The target is the Nudix hydrolase domain of the NAD-capped RNA hydrolase NudC from Vibrio atlanticus.

Target sequence: PRIFPCIIVAVRNDNKILLAQHPRHKTGMYTVIAGFLEVGETLEQCVAREVKEETGIDVSNIRYFGSQPWAFPSSMMMAFLADYAGGTLKPDYSELSDAQWFDVTSLPDVAPVGTIARQLIENT

Starting nanobody (VHH), with both chains numbered sequentially: EVQLVESGGGLVQPGGSLTLSCAASGFTFSRSAMAWYRQAPGKKRELVAYIGSRGTIYYMDSVKGRFTISRDNAKNSVYLQMNSLRAEDTAVYYCAKLTLLLTDGGYDPVGYWGQGTLVTVSS

Every structure and effect on binding described here comes from computation, not from an experiment.

## Mutant 1: L102F

The L102F mutant is predicted to bind about as strongly as the starting design, which remains the baseline. In the binder's CDR3, Leu102 rests against target Met29, Thr31, Ala111 and Pro112. With phenylalanine the binder shifts, and the new residue meets target Ala20, Gln21, Leu96 and the stretch from Thr31 to Ala34. The larger ring seems to trade one fit for a comparable one.

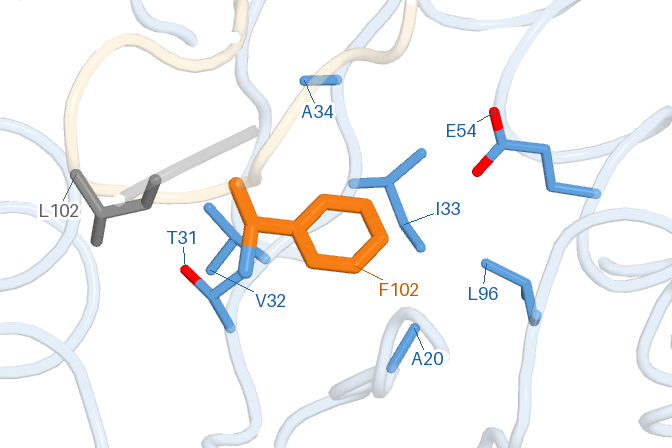
L102F, with the old binder laid onto the new pose, shows the old side chain in gray, the new in orange and target residues including Thr31 and Ala34 in blue. The close-ups each come from a single predicted structure, whose polar contacts are dashed; the description keeps to bonds found in a majority of the models.

## Mutant 2: F27T and R31Y

The prediction marks F27T with R31Y as affinity-reducing, so neither CDR1 mutation is kept. Binder Phe27 only grazes target Ser94 and Glu95, whereas threonine hydrogen-bonds to Glu95. Binder Tyr31 still leans on target Glu53 but, being uncharged, cannot keep arginine's salt bridge to Asp92. Binder Thr28 also loses its hydrogen bond to target Ser94. Either mutation could be responsible.

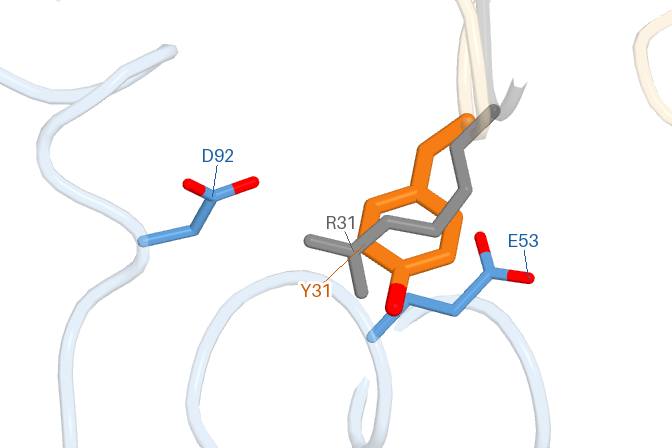
R31Y is shown beside target Glu53 and Asp92.

## Mutant 3: L102Q and Y107F

The predicted effect of L102Q with Y107F is an improvement, and both enter the baseline. Binder Gln102 stays against target Met29 and Ala111, gives up Pro112, and hydrogen-bonds to Thr31, something a leucine side chain cannot do. Binder Phe107 loses target Ala117 but retains Ile8, Trp70 and Met77. Shedding a hydroxyl among those nonpolar groups may help, as may the new hydrogen bond, but their contributions cannot be separated.

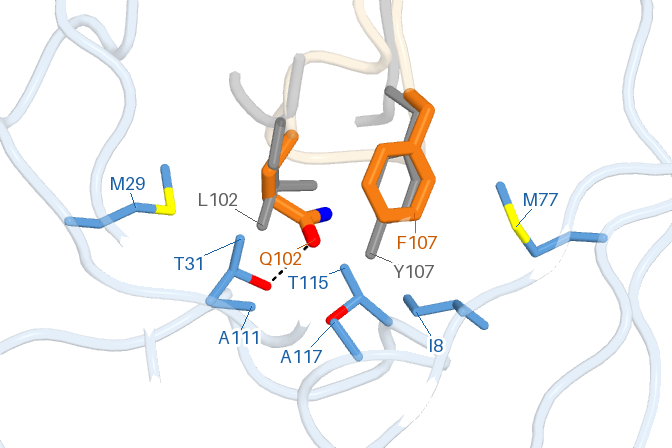
L102Q and Y107F appear with target residues including Ile8, Met29, Thr31 and Met77.

## Mutant 4: G52R and F107W

Predicted affinity goes down with G52R and F107W, and the baseline stands. Binder Gly52 hardly reaches target Glu38, while arginine lies against it and hydrogen-bonds to the Leu37 backbone. Binder Trp107 keeps target Ile8 and Met77, adds Ala34, and swaps packing against Trp70 for a backbone hydrogen bond. However, binder Ser53 loses its backbone bond to target Glu38, so the added bulk may disturb neighboring contacts.

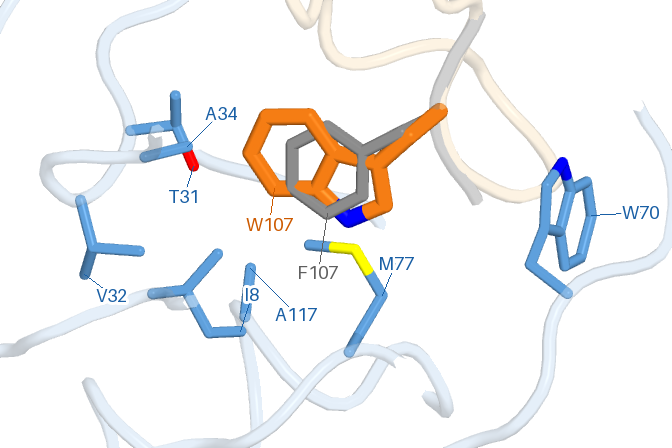
F107W is shown among target residues including Ile8, Ala34, Trp70 and Met77.

## Mutant 5: Y50W and R54K

Set against the baseline, Y50W with R54K is inferior in modelled binding and is dropped. Binder Trp50 adds target Phe36 to the existing Phe4 contact. Binder Lys54 remains near the target's positively charged Arg49, as arginine does, but lacks the salt bridge to Glu53. Keeping a repulsion while losing an attraction is a plausible cost, though the tryptophan may also contribute.

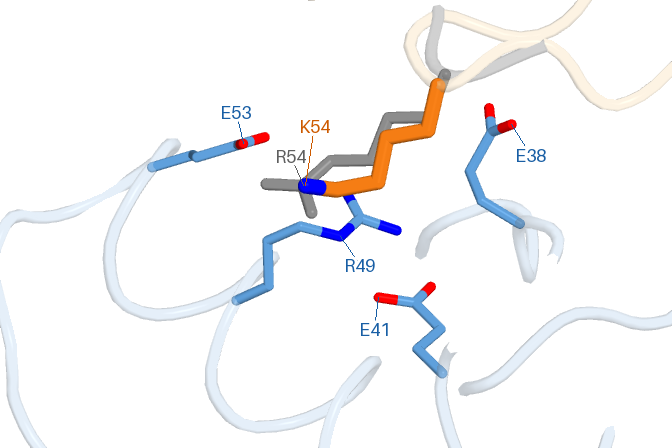
R54K is shown with target Glu38, Glu41, Arg49 and Glu53.

## Mutant 6: L101V

The L101V mutant is expected to bind less strongly than the baseline, so leucine stays. Binder Leu101, in CDR3, touches both His22 and Arg24 of the target, while the shorter valine reaches only Arg24. Binder Thr99 also loses contact with target His22. Small gains elsewhere in the loop do not compensate, suggesting that side-chain reach matters here.

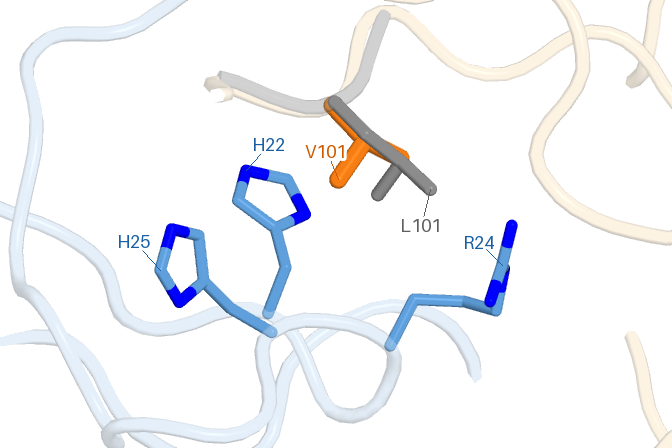
L101V appears beside target His22, Arg24 and His25.

## Mutant 7: T103G

T103G is classed as affinity-neutral in the prediction and is not adopted here. Binder residue 103 only skims target Pro112 and Thr115, whether it is threonine or glycine. A few contacts come and go elsewhere, but the threonine side chain appears to contribute little.

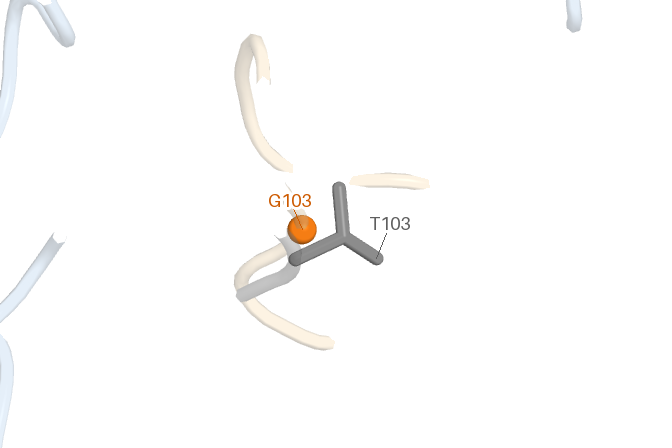
T103G is shown with no target residue close enough to be drawn.

## Mutant 8: R31G and F107I

Judged against the baseline, the computed effect of R31G with F107I is neutral, and neither is carried forward. Binder Gly31 loses the salt bridge to target Asp92 and has no lasting contact. Binder Ile107 keeps target Met77 and makes a backbone hydrogen bond with Trp70, but no longer packs against Ile8 or Trp70. New contacts from CDR2 to target Phe36 and Glu38 may offset these losses.

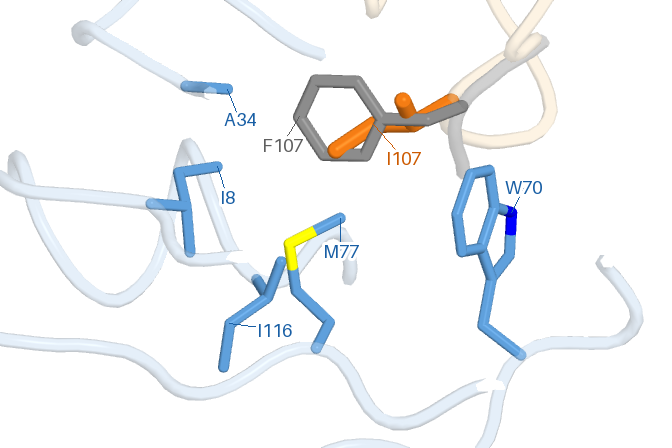
F107I appears with target residues including Ile8, Trp70 and Met77.

## Mutant 9: S53K and Q102H

With S53K and Q102H, computed affinity falls, and both are discarded. Binder Lys53 forms salt bridges with target Glu50 and Glu53, but gives up serine's side-chain hydrogen bond to Glu38 and approaches the like-charged Arg49. Binder His102 touches more of the target, including Thr115 and Ala117, yet loses the hydrogen bond to Thr31. The new contacts may be worth less than the polar pairings they replace.

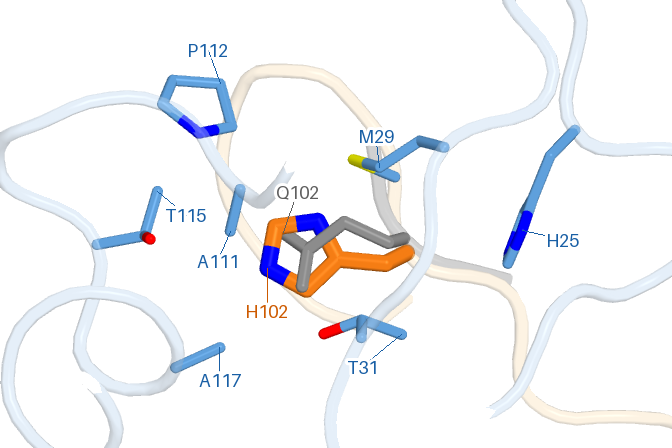
Q102H is shown with target residues including His25, Thr31, Thr115 and Ala117.

## Mutant 10: G52K and Y112V

In predicted binding, G52K with Y112V is indistinguishable from the baseline, which is retained. Binder Lys52 gains contact with target Phe36 and a hydrogen bond to the Leu37 backbone. Binder Tyr112 lies against target His22 and Arg24, whereas valine merely brushes Arg24. A gain and a loss may cancel, or both may be unimportant.

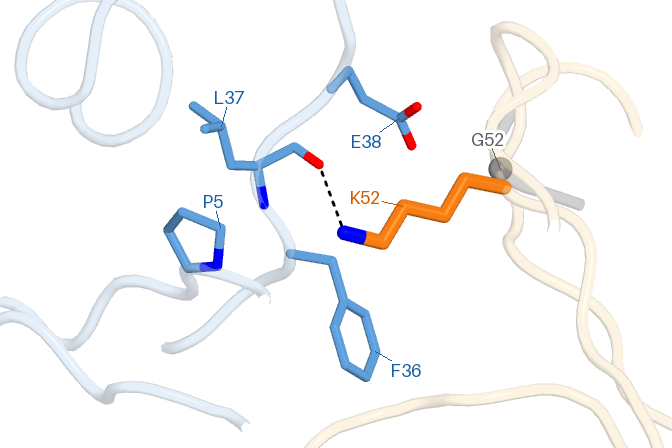
G52K is shown beside target Pro5, Phe36, Leu37 and Glu38.

## Mutant 11: T103G and P109I

The mutant carrying T103G and P109I is predicted to bind more strongly and becomes the baseline. Binder Gly103 remains at the fringe, near target Pro112 and Thr115. Binder Pro109 sits against target Trp70 and Phe72, while isoleucine reaches Phe4, Phe36, Pro73 and Ser75 and forms a backbone-to-backbone hydrogen bond with Phe72.

Replacing proline frees a backbone NH, and a branched hydrocarbon suits this aromatic surface. Since T103G alone is neutral, P109I probably drives the gain, although glycine's flexibility could help the loop accommodate it.

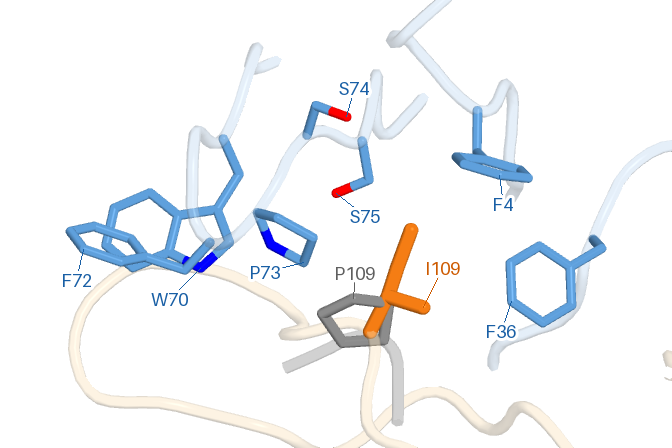
P109I appears among target residues including Phe4, Phe36, Phe72 and Pro73.

## Mutant 12: F27S

The prediction labels F27S affinity-reducing, so phenylalanine is kept. Binder Phe27 has only glancing contact with target Ser94 and Glu95, and serine skims Ser94 alone. The clearer losses are indirect: the hydrogen bond from binder Thr28 to target Ser94, and the salt bridge from binder Lys97 to target Glu95. The ring may support CDR1's shape, which would also fit the decline in the mutant containing F27T.

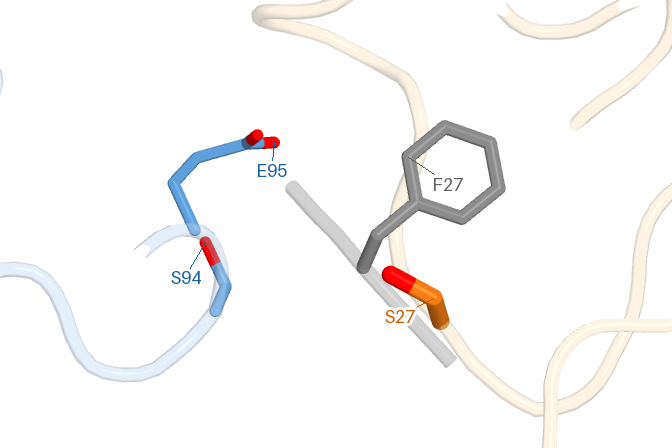
F27S is shown near target Ser94 and Glu95.

## Mutant 13: F107S and V110D

The effect of F107S with V110D is a large reduction in predicted binding, and the pair is rejected. In the current baseline, binder Phe107 nestles among target Ile8, Thr31, Val32, Ala34 and Met77, with a backbone hydrogen bond to Ser75. Serine holds none of these, and binder Gln102 also loses interactions with target His25, Met29 and Thr31. Binder residue 110 scarcely meets target Arg24 in either form. Vacating the hydrophobic patch is the likelier cause, though the new charge could also unsettle CDR3.

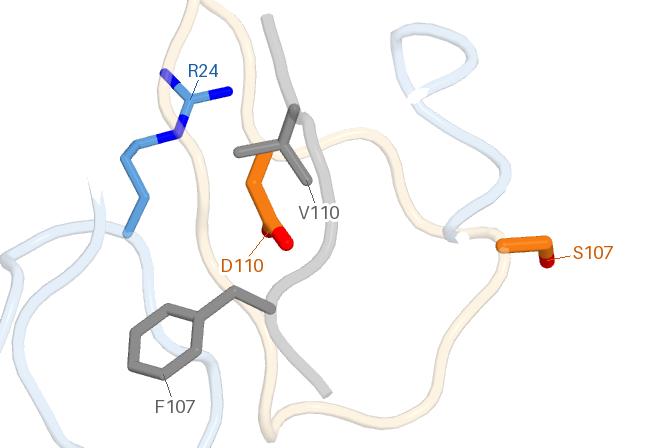
F107S and V110D are shown with target Arg24, with the old binder laid onto the new pose.

## Mutant 14: T56N and G105S

Modelled affinity drops sharply with T56N and G105S, so the baseline is unchanged. Binder Thr56 hydrogen-bonds to target Glu38 and the Val39 backbone. Asparagine still touches Val39 but abandons those bonds for one to target Arg2. Binder Ser105 touches target Trp70 in place of glycine's backbone bond to Gln68. Both mutations remove bonds that depend on precise geometry, and either could account for the drop.

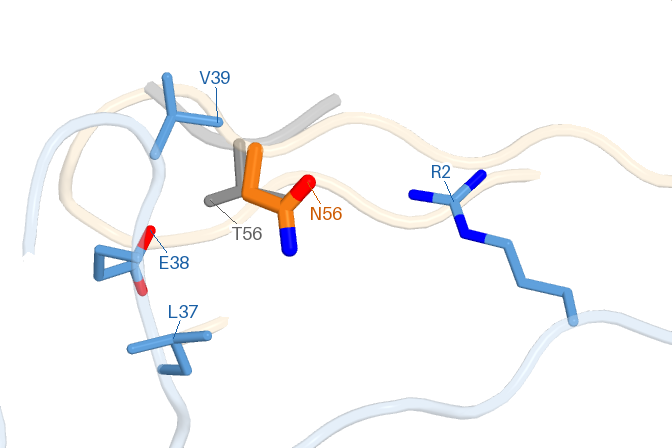
T56N appears with target Arg2, Leu37, Glu38 and Val39.

## Mutant 15: Y112Q

Compared with the baseline, Y112Q shows about the same predicted binding and is not taken up. Tyrosine and glutamine at binder position 112 both rest against target Arg24. Together with the neutral mutant containing Y112V, this suggests that the end of CDR3 does not need an aromatic ring.

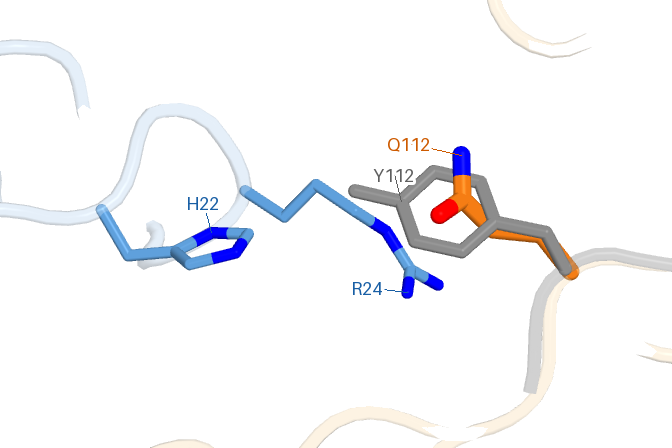
Y112Q is shown beside target His22 and Arg24.

## Mutant 16: R31H

The R31H mutant is computed to bind more strongly than the baseline and replaces it. Binder His31 stays against target Glu53 but loses arginine's hydrogen bond to that residue's backbone and its salt bridge to Asp92, so its own contacts do not explain the gain. Nearby, binder Thr28 gains hydrogen bonds to target Asp92 and Ser94, and binder Ser32 gains one to target Glu95. The more compact histidine may let CDR1 settle better.

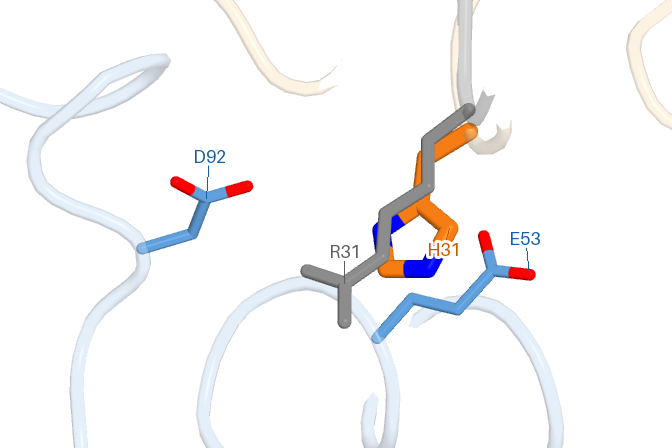
R31H is shown with target Glu53 and Asp92.

## What the predictions favor

The best design carries R31H, L102Q, T103G, Y107F and P109I. It is predicted to bind far better than the starting nanobody, and its interface is modelled with confidence.

Final sequence: EVQLVESGGGLVQPGGSLTLSCAASGFTFSHSAMAWYRQAPGKKRELVAYIGSRGTIYYMDSVKGRFTISRDNAKNSVYLQMNSLRAEDTAVYYCAKLTLLQGDGGFDIVGYWGQGTLVTVSS

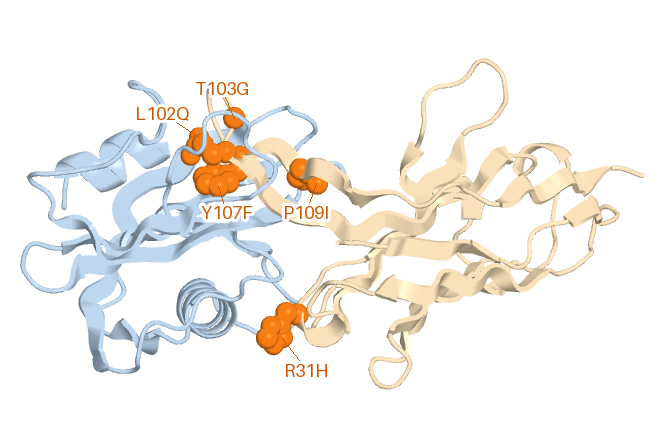
The final complex shows the target in pale blue and the binder in pale orange, with side chains that differ from the start as orange spheres.

The predictions favor a largely hydrophobic CDR3. Binder Leu98, Leu100 and Ile109 gather around target Phe36, Phe107 covers the target's Ile8 and Met77 patch, and Leu101 reaches target His22. Glutamine at binder position 102 combines packing with a hydrogen bond to target Thr31.

Around this core, the models favor well-placed polar groups. Binder Ser53 and Thr56 offer small hydroxyl side chains to target Glu38, while binder Arg54 and Lys97 pair with target Glu53 and Glu95, respectively. In CDR1, histidine is preferred to arginine at 31, with Thr28 and Ser32 bonding to the target's Asp92 to Glu95 stretch.

The predictions argue against shortening binder Leu101 or putting a small polar residue at 27. Serine at 107, lysine at 54 and changes to Ser53, Thr56 or Gly105 also look risky for the binder, though that evidence comes from paired mutations. Binder positions 103 and 112 appear tolerant of the substitutions tried.